The target was phosphoglycolate phosphatase from Holospora, and the binder was an 86-residue minibinder.

Target sequence: MNIFKKVDGVFFDWDGTLVDTVFSGLSMINSFLSLKGKSQIVEDLYIVSPSLSVRDAFRSLFTPDEYSEAVRDFKLFLDQRVTDVLPFDGVKSLLDFLYDREVPMGIVSNQYGDVLRRQVKQLEWERYFFYISGSGDWEQDKPSALPLIETLRNSGVEPGKSVFFVGDSLVDMVCAQHAGCTPVSIGAQAKTFDGNFVSFKNICHFYDEIKSSIESNFLGEKK

Starting binder sequence: SPEERLLKRRFKAYLKILKEKGGDPDKVFMQTPENVYNQAKVIFPNLTLDEAKDILKKAGQEFVKKNLSGDDAFDVLMKLLKEQAQ

Co-folded model of the target and the binder:
């Protein structure tokens, strides 16, 4: 109803929430694994889901001695490939609105951090985000609260129920809950979450609701 | 201005991290000064990343050395940015 009465920050997942990646993560990882002489990953072992980190997948496929080199080589592999990043409908309008209202924003993704930051730069969206965290940036990935807590700290934002973490998966809801923030679900994939959360069909519905709430606060309540 | 207020917030986040790192700018993770730069270049479009890092180091050193408030340190930052833009 009036869940956005106070908005201290809005932090986002990336893939599946803000952008529709045109490039299959599983296909790209399997191409790399083939170059490294490793077994292919079948879809039901699913390591490129927005909910599963690349770091965890590599730890299962490479020995500890191989891991650091594999990560460096994968980063180079990705750098040699141009990726088109396609925002979902309504995302740009949402980011513009929140930016104009000086709402702190950031990204917490299980995508590899260097790739994530490159995609943000490719869209020329650096000005929207106070901090951008991906896999490899912190000791733990989602569903751990650590990357969200660190992103908030580096954004100068205190955790709390007026800080919203917006994502499309169960992993995001758990992350937000453990960080003490309000989980916001886009789509239906997180509906089995056993906790308090807010759900919207898509980014446009989220935008309509938060816009309406923020504009009502501006007109009726100041300071 | 709205852009200056956003820059101040990013700079204050930088100052908090700088303080946690014992006042040593070289221990602050590179994304943090880059994020201040990305906001500052909206105001000062000819500003380079290297210039912004140098200016942040100077403003951060004043913050630590003189025990400035975040607002006073931001005034130092803006003075240095305006001087660079000339």
């Amino acid at each position: 109803m009036n869940i956005f009465k106070k908005v201290d920050g809005v932090f986002f997942d990336w893939d599946g929430t803000l952008v529709d990646t045109v490039f299959s993560g599983l296909s790209m990882i399997n191409s790399f694994l083939s170059l490294k002489g490793k077994s292919q990953i079948v879809e039901d072992l699913y390591i490129v889901s927005p909910s599963l980190s690349v770091r965890d997948a590599f730890r299962s496929l490479f020995t500890p001695d191989e891991y650091s080199e594999a990560v460096r080589d994968f980063k180079l592999f990705l750098d040699q490939r141009v990726t088109d990043v396609l925002p979902f409908d309504g995302v740009k309008s949402l980011l513009d609105f929140l930016y104009d209202r000086e709402v702190p924003m950031g990204i917490v993704s299980n995508q590899y951090g260097d790739v994530l930051r490159r995609q943000v730069k490719q869209l020329e969206w650096e000005r929207y985000f106070f901090y951008i965290s991906g896999s490899g940036d912190w000791e733990q990935d989602k569903p751990s609260a650590l990357p969200l807590i660190e992103t908030l700290r580096n954004s100068g934002v205190e955790p709390g129920k007026s800080v919203f973490f917006v994502g499309d998966s169960l992993v995001d809801m758990v992350c937000a809950q453990h960080a003490g923030c309000t989980p916001v679900s886009i789509g239906a994939q997180a509906k089995t979450f056993d906790g308090n959360f807010v759900s919207f069909k898509n980014i446009c519905h989220f935008y309509d609701e938060i816009k309406s709430s923020i504009e009502s606060n501006f007109l009726g309540e100041k300071k | 201005s709205p852009e200056e207020r956003l820059l101040k917030r990013r700079f204050k986040a930088y100052l908090k991290i700088l303080k946690e790192k014992g006042g040593d700018p070289d221990k602050v993770f590179m994304q943090t000064p880059e994020n201040v730069y990305n906001q500052a270049k909206v105001i000062f479009p000819n500003l380079t990343l290297d210039e912004a890092k140098d200016i942040l180091k100077k403003a951060g050193q004043e913050f630590v050395k003189k025990n400035l408030s975040g607002d006073d340190a931001f005034d130092v930052l803006m003075k240095l940015l305006k001087e660079q833009a000339q």

The site on the target comprised strand residues Y131 and I132, loop residues including E102, F129, F130 and E158, and helical residues including Y99, R127 and R153. The binder faced it with helices 1 and 2 and the loop between them. All structures and outcomes here were computed, and no binding was measured. Each mutation was made on the parent sequence, meaning the best design up to that point.

## Step 1: N35E

Computed binding went down sharply with N35E. In helix 2, N35 had rested against target F130 and hydrogen-bonded to its backbone, whereas the variant could not be placed reliably. Glutamate adds a charge and cannot donate a hydrogen bond, which may make it a poor partner for that backbone.

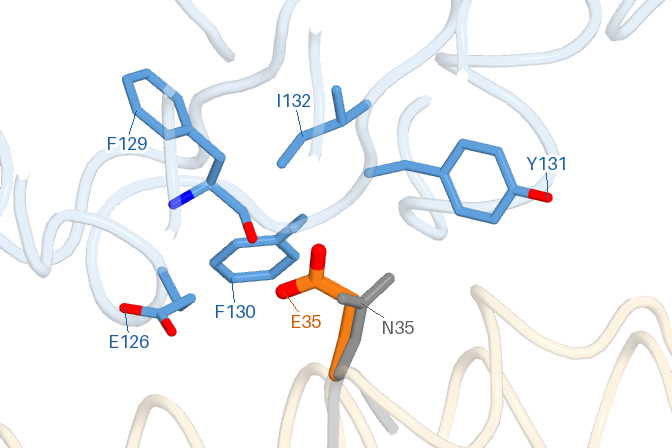
N35E laid onto the parent's pose, with the old side chain in gray, the new one in orange, and target residues including F129, F130 and Y131 in blue. Each close-up shows one of several predicted models, with close polar atoms joined by dashes; a bond that most other predictions lack is treated as absent in the text.

## Step 2: R9D

R9D had a strongly negative predicted effect. From helix 1, R9 had hydrogen-bonded to the backbone of target E102 while lying against target P104 and F130. The variant's binding mode was uncertain, but aspartate was probably too short for these contacts and may have been repelled by target E102.

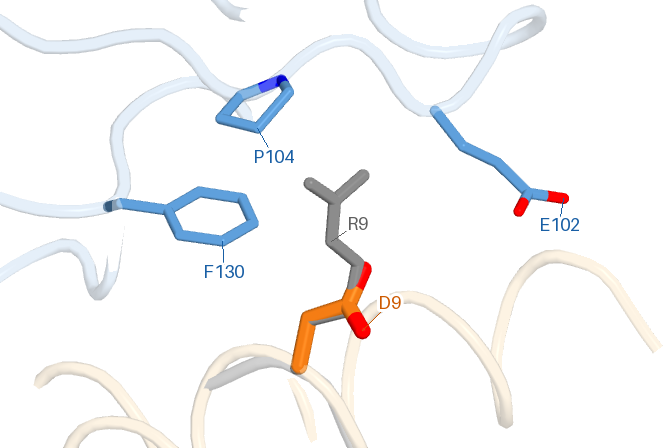
R9D overlaid on the parent's pose, beside target E102, P104 and F130.

## Step 3: R10V

By the model, R10V was far less likely to bind. R10, also in helix 1, had contacted target F130 and hydrogen-bonded to the backbone of target R127 and F129. Valine's side chain cannot make such bonds, a plausible reason that no dependable complex emerged.

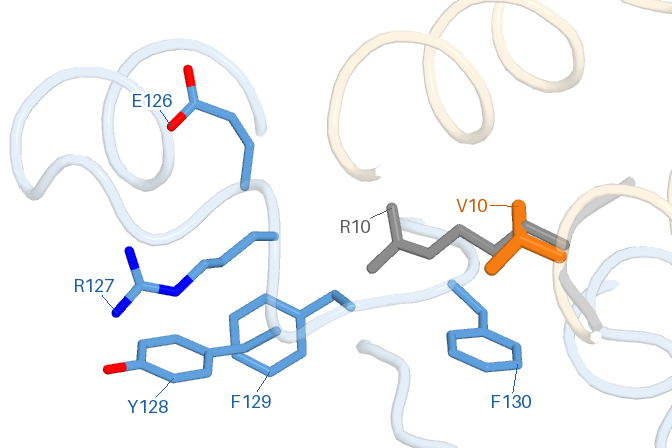
R10V with target residues E126 through F130.

## Step 4: N38L

With N38L, computed binding fell steeply. N38 in helix 2 had sat against target E126, and the model could not settle on a placement for the variant. A polar amide may suit that acidic neighbor better than a hydrocarbon of similar size.

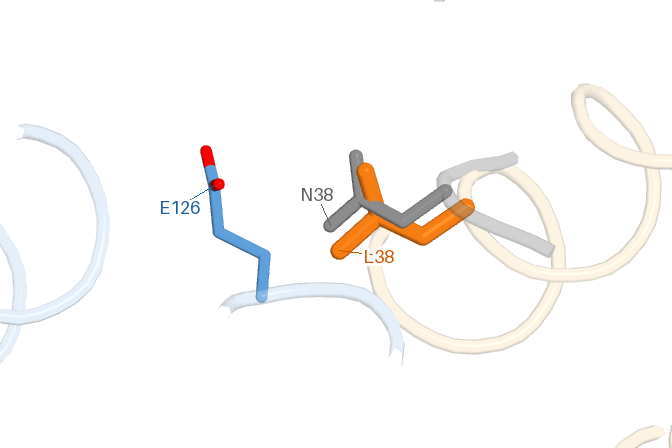
N38L next to target E126.

## Step 5: T32S

The predicted effect of T32S was positive, and the variant became the parent sequence. T32 in helix 2 had only grazed target Y131 and N154, and serine kept just the faint contact with Y131. Removing a methyl group may have eased the local fit, though such marginal contacts explained little.

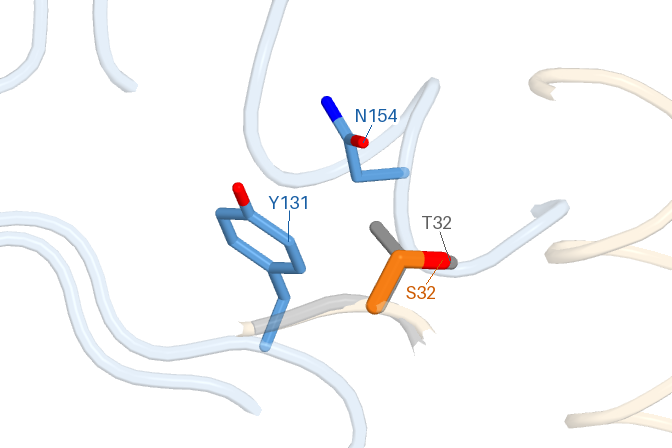
T32S near target Y131 and N154.

## Step 6: R9Q

R9Q made the design much less likely to bind, by the model. No trustworthy pose remained to compare with arginine's contacts at target E102, P104 and F130. Glutamine is neutral and can donate hydrogen bonds, so the result suggested a need for arginine's reach or positive charge.

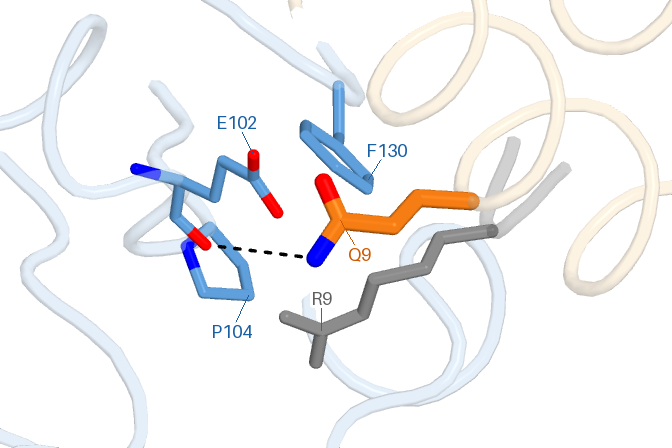
R9Q with target E102, P104 and F130.

## Step 7: R9F

For R9F, the predicted effect was large and negative. A ring could in principle have replaced arginine's packing against target P104 and F130, but not its hydrogen bond to the target E102 backbone. The variant's placement was unresolved, and hydrophobic bulk alone appeared insufficient.

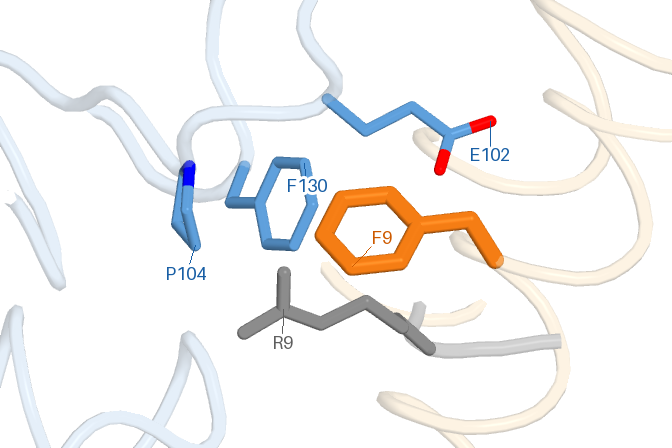
R9F beside target E102, P104 and F130.

## Step 8: R10A

R10A sent computed binding far down. Alanine removed most of the side chain that had reached target R127, F129 and F130, and the model was unsure where the binder sat. Because alanine favors helices, lost contacts seemed a likelier cause than a weakened helix.

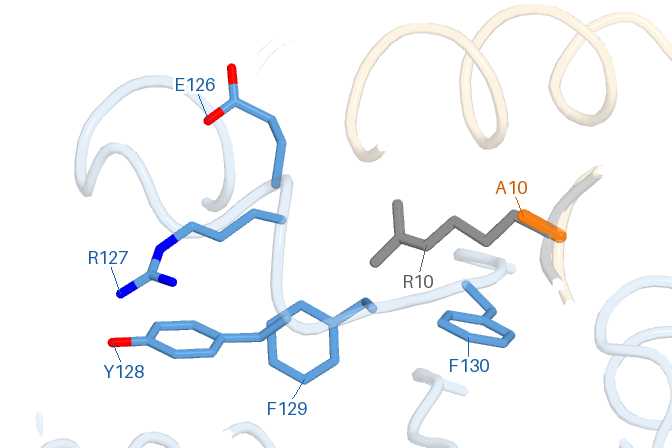
R10A facing target residues E126 through F130.

## Step 9: E20S

The predicted effect of E20S was strongly negative. E20 in helix 1 had formed a salt bridge with target R153, and the variant had no well-defined position on the target. Short, neutral serine presumably could not replace that charge pair.

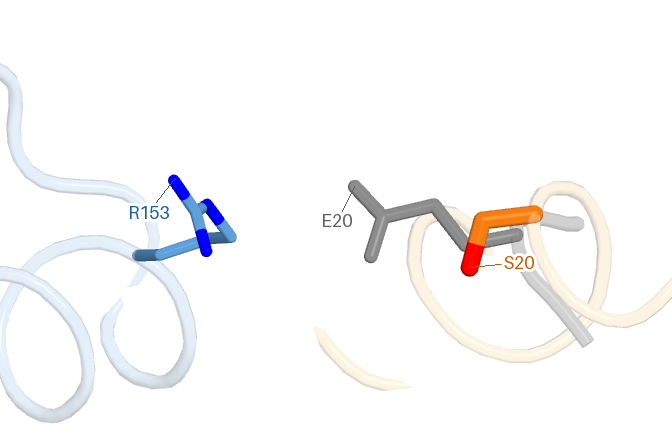
E20S and target R153.

## Step 10: F29N

Computed binding went up with F29N, which joined T32S in the parent sequence. In the binder's loop, F29 had leaned against target Y131, and asparagine formed a hydrogen bond to it instead. Tyrosine offers a hydroxyl as well as a ring, and a polar partner seemed to suit it better from this position.

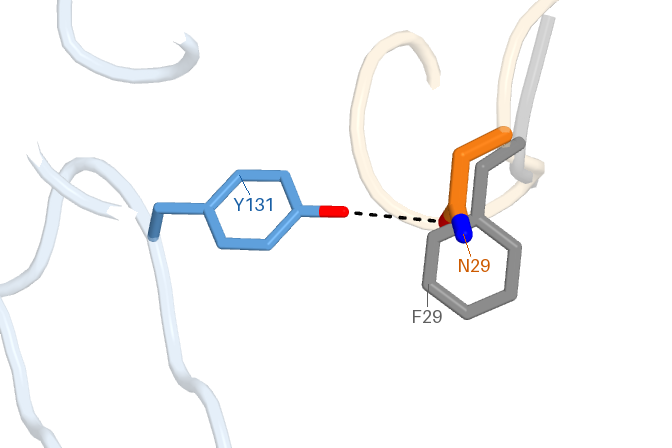
F29N beside target Y131.

## Step 11: V42A

V42A left the design less likely to bind, by the model. V42 in helix 2 had been in contact with target R127, while alanine made no lasting contact with the target. Valine's extra carbons were probably needed to span the gap.

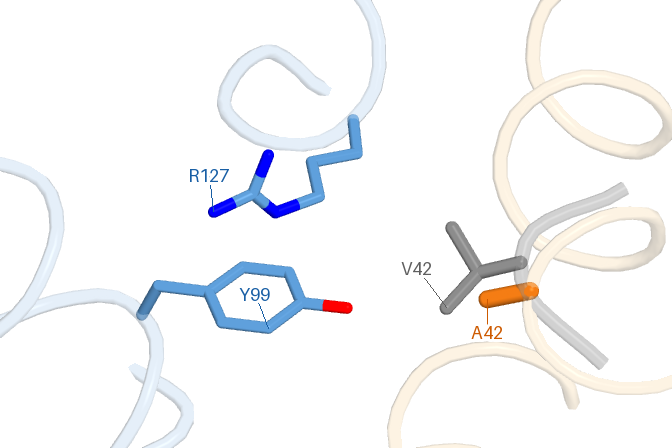
V42A with target Y99 and R127.

## Step 12: Q31Y

Q31Y had a negative predicted effect. Q31 in helix 2 had nestled against target Y131 and I132, hydrogen-bonding to the I132 backbone. Tyrosine kept contact with target Y131 and both touched and hydrogen-bonded to target R117, while binder N35 gained contact with target Y131. These additions apparently did not make up for losing target I132.

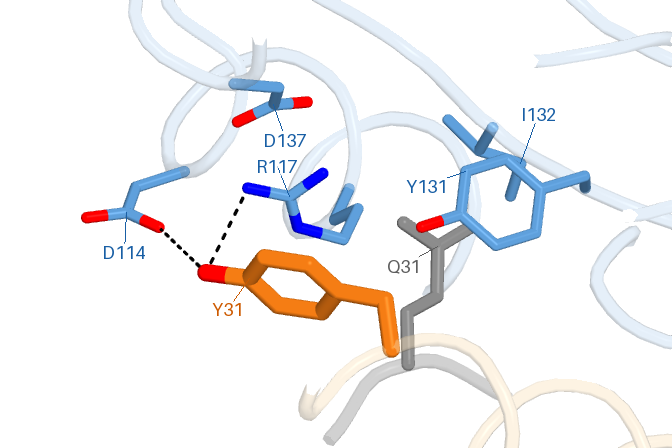
Q31Y among target D114, R117, Y131, I132 and D137.

## Step 13: Q31V

After Q31V, computed binding dropped a long way. The model gave no reliable arrangement of the chains. Valine could supply neither glutamine's hydrogen bond to the target I132 backbone nor tyrosine's to target R117, which may explain the larger loss.

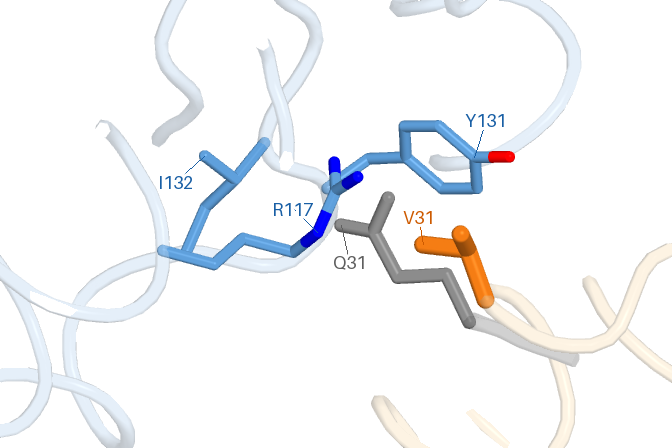
Q31V near target R117, Y131 and I132.

## Step 14: D54P

By the model, D54P was more likely to bind, so the parent sequence became T32S/F29N/D54P. Position 54 lay in helix 3, where neither residue made sustained contact with the target. The contacts did not explain the gain, although proline may have influenced the binder's own fold.

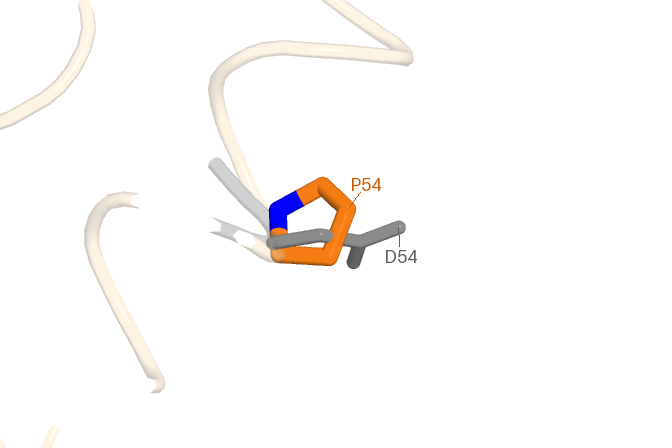
D54P, with no target residue close enough to be drawn.

## Step 15: A13S

A13S brought computed binding sharply down. A13 in helix 1 had fitted against target S155, and serine made hydrogen bonds to the backbone of target S155 and G156. The new bonds did not account for the loss; perhaps the hydroxyl crowded a tight spot or was costly to strip of water.

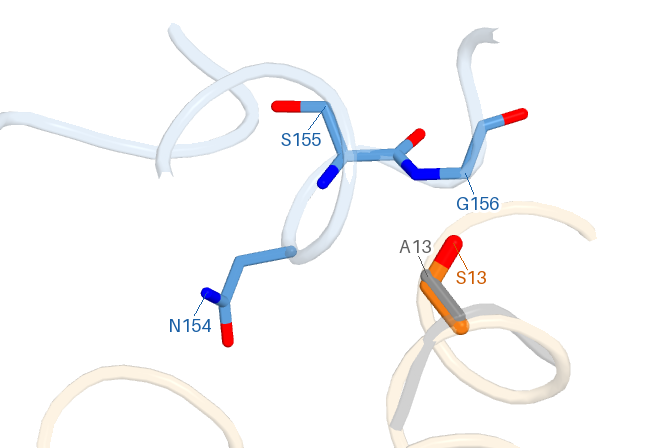
A13S with target N154, S155 and G156.

## Step 16: E20Y

The model rated E20Y far less likely to bind. The mutation removed the salt-bridge partner of target R153 and left the pose in doubt. Since both small serine and large tyrosine fared badly, the negative charge was probably what mattered.

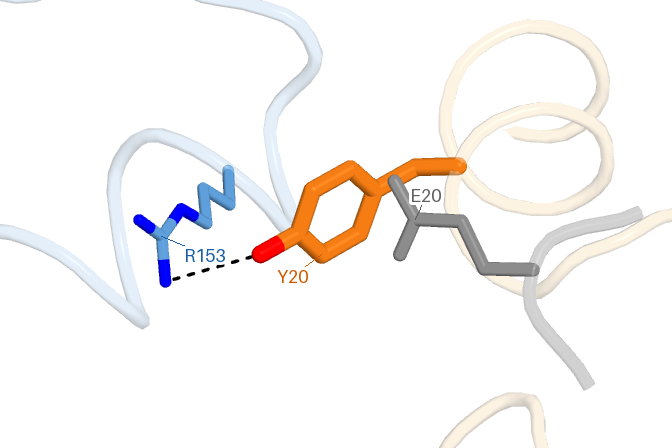
E20Y next to target R153.

## Step 17: R10N

R10N had a large negative predicted effect. Asparagine still touched target F130 but lost arginine's hydrogen bonds to the backbone of target R127 and F129. Binder Q39 also gave up its hydrogen bond to target Y99, instead contacting target R127 and bonding to its backbone. As with valine and alanine, the result pointed to arginine's long reach to the target backbone.

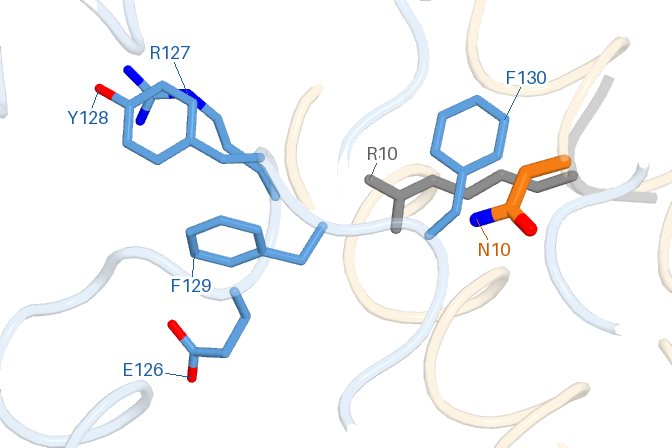
R10N alongside target residues E126 through F130.

## Step 18: I17T

Computed binding went down with I17T. I17 in helix 1 had lain across target R153 and N154, whereas threonine merely brushed N154. The smaller, more polar side chain probably covered this surface less well.

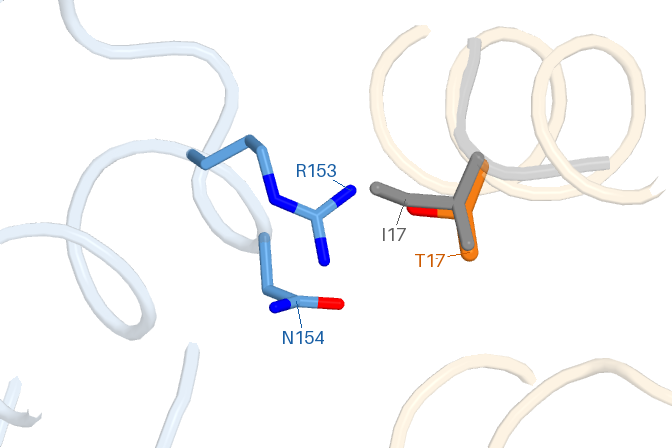
I17T with target R153 and N154.

## The resulting design

The best design was T32S/F29N/D54P. By the model, it was far more likely to bind than the starting design, and its interface was predicted with confidence.

Final binder sequence: SPEERLLKRRFKAYLKILKEKGGDPDKVNMQSPENVYNQAKVIFPNLTLDEAKPILKKAGQEFVKKNLSGDDAFDVLMKLLKEQAQ

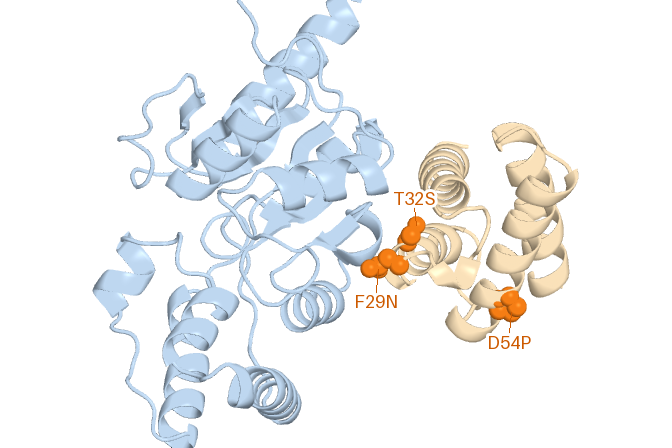
The final complex, with the target in pale blue, the binder in pale orange, and the side chains changed by T32S/F29N/D54P as orange spheres.

The predictions favored a binder whose side chains hydrogen-bonded to the target's backbone: R9 to target E102, R10 to target R127 and F129, Q31 to target I132, and N35 to target F130. They also favored an acid at binder position 20, opposite target R153. Every replacement tried at these positions lowered computed binding.

Around them, the model preferred small A13, hydrophobic I17 and V42, and polar N29, S32 and N38 on the binder, plus P54 away from the interface. Binder R5 and K16 formed salt bridges with target E102 and E158, respectively, and binder L6 and Q39 met target Y99, but none of these was mutated.

The predictions argued against replacing the binder's arginines at 9 and 10, neutralizing position 20, putting an acid at 35 or leucine at 38, and trimming positions 17 and 42. An added hydrogen bond was no guarantee of a predicted gain: it accompanied one at binder position 29 and a large loss at position 13.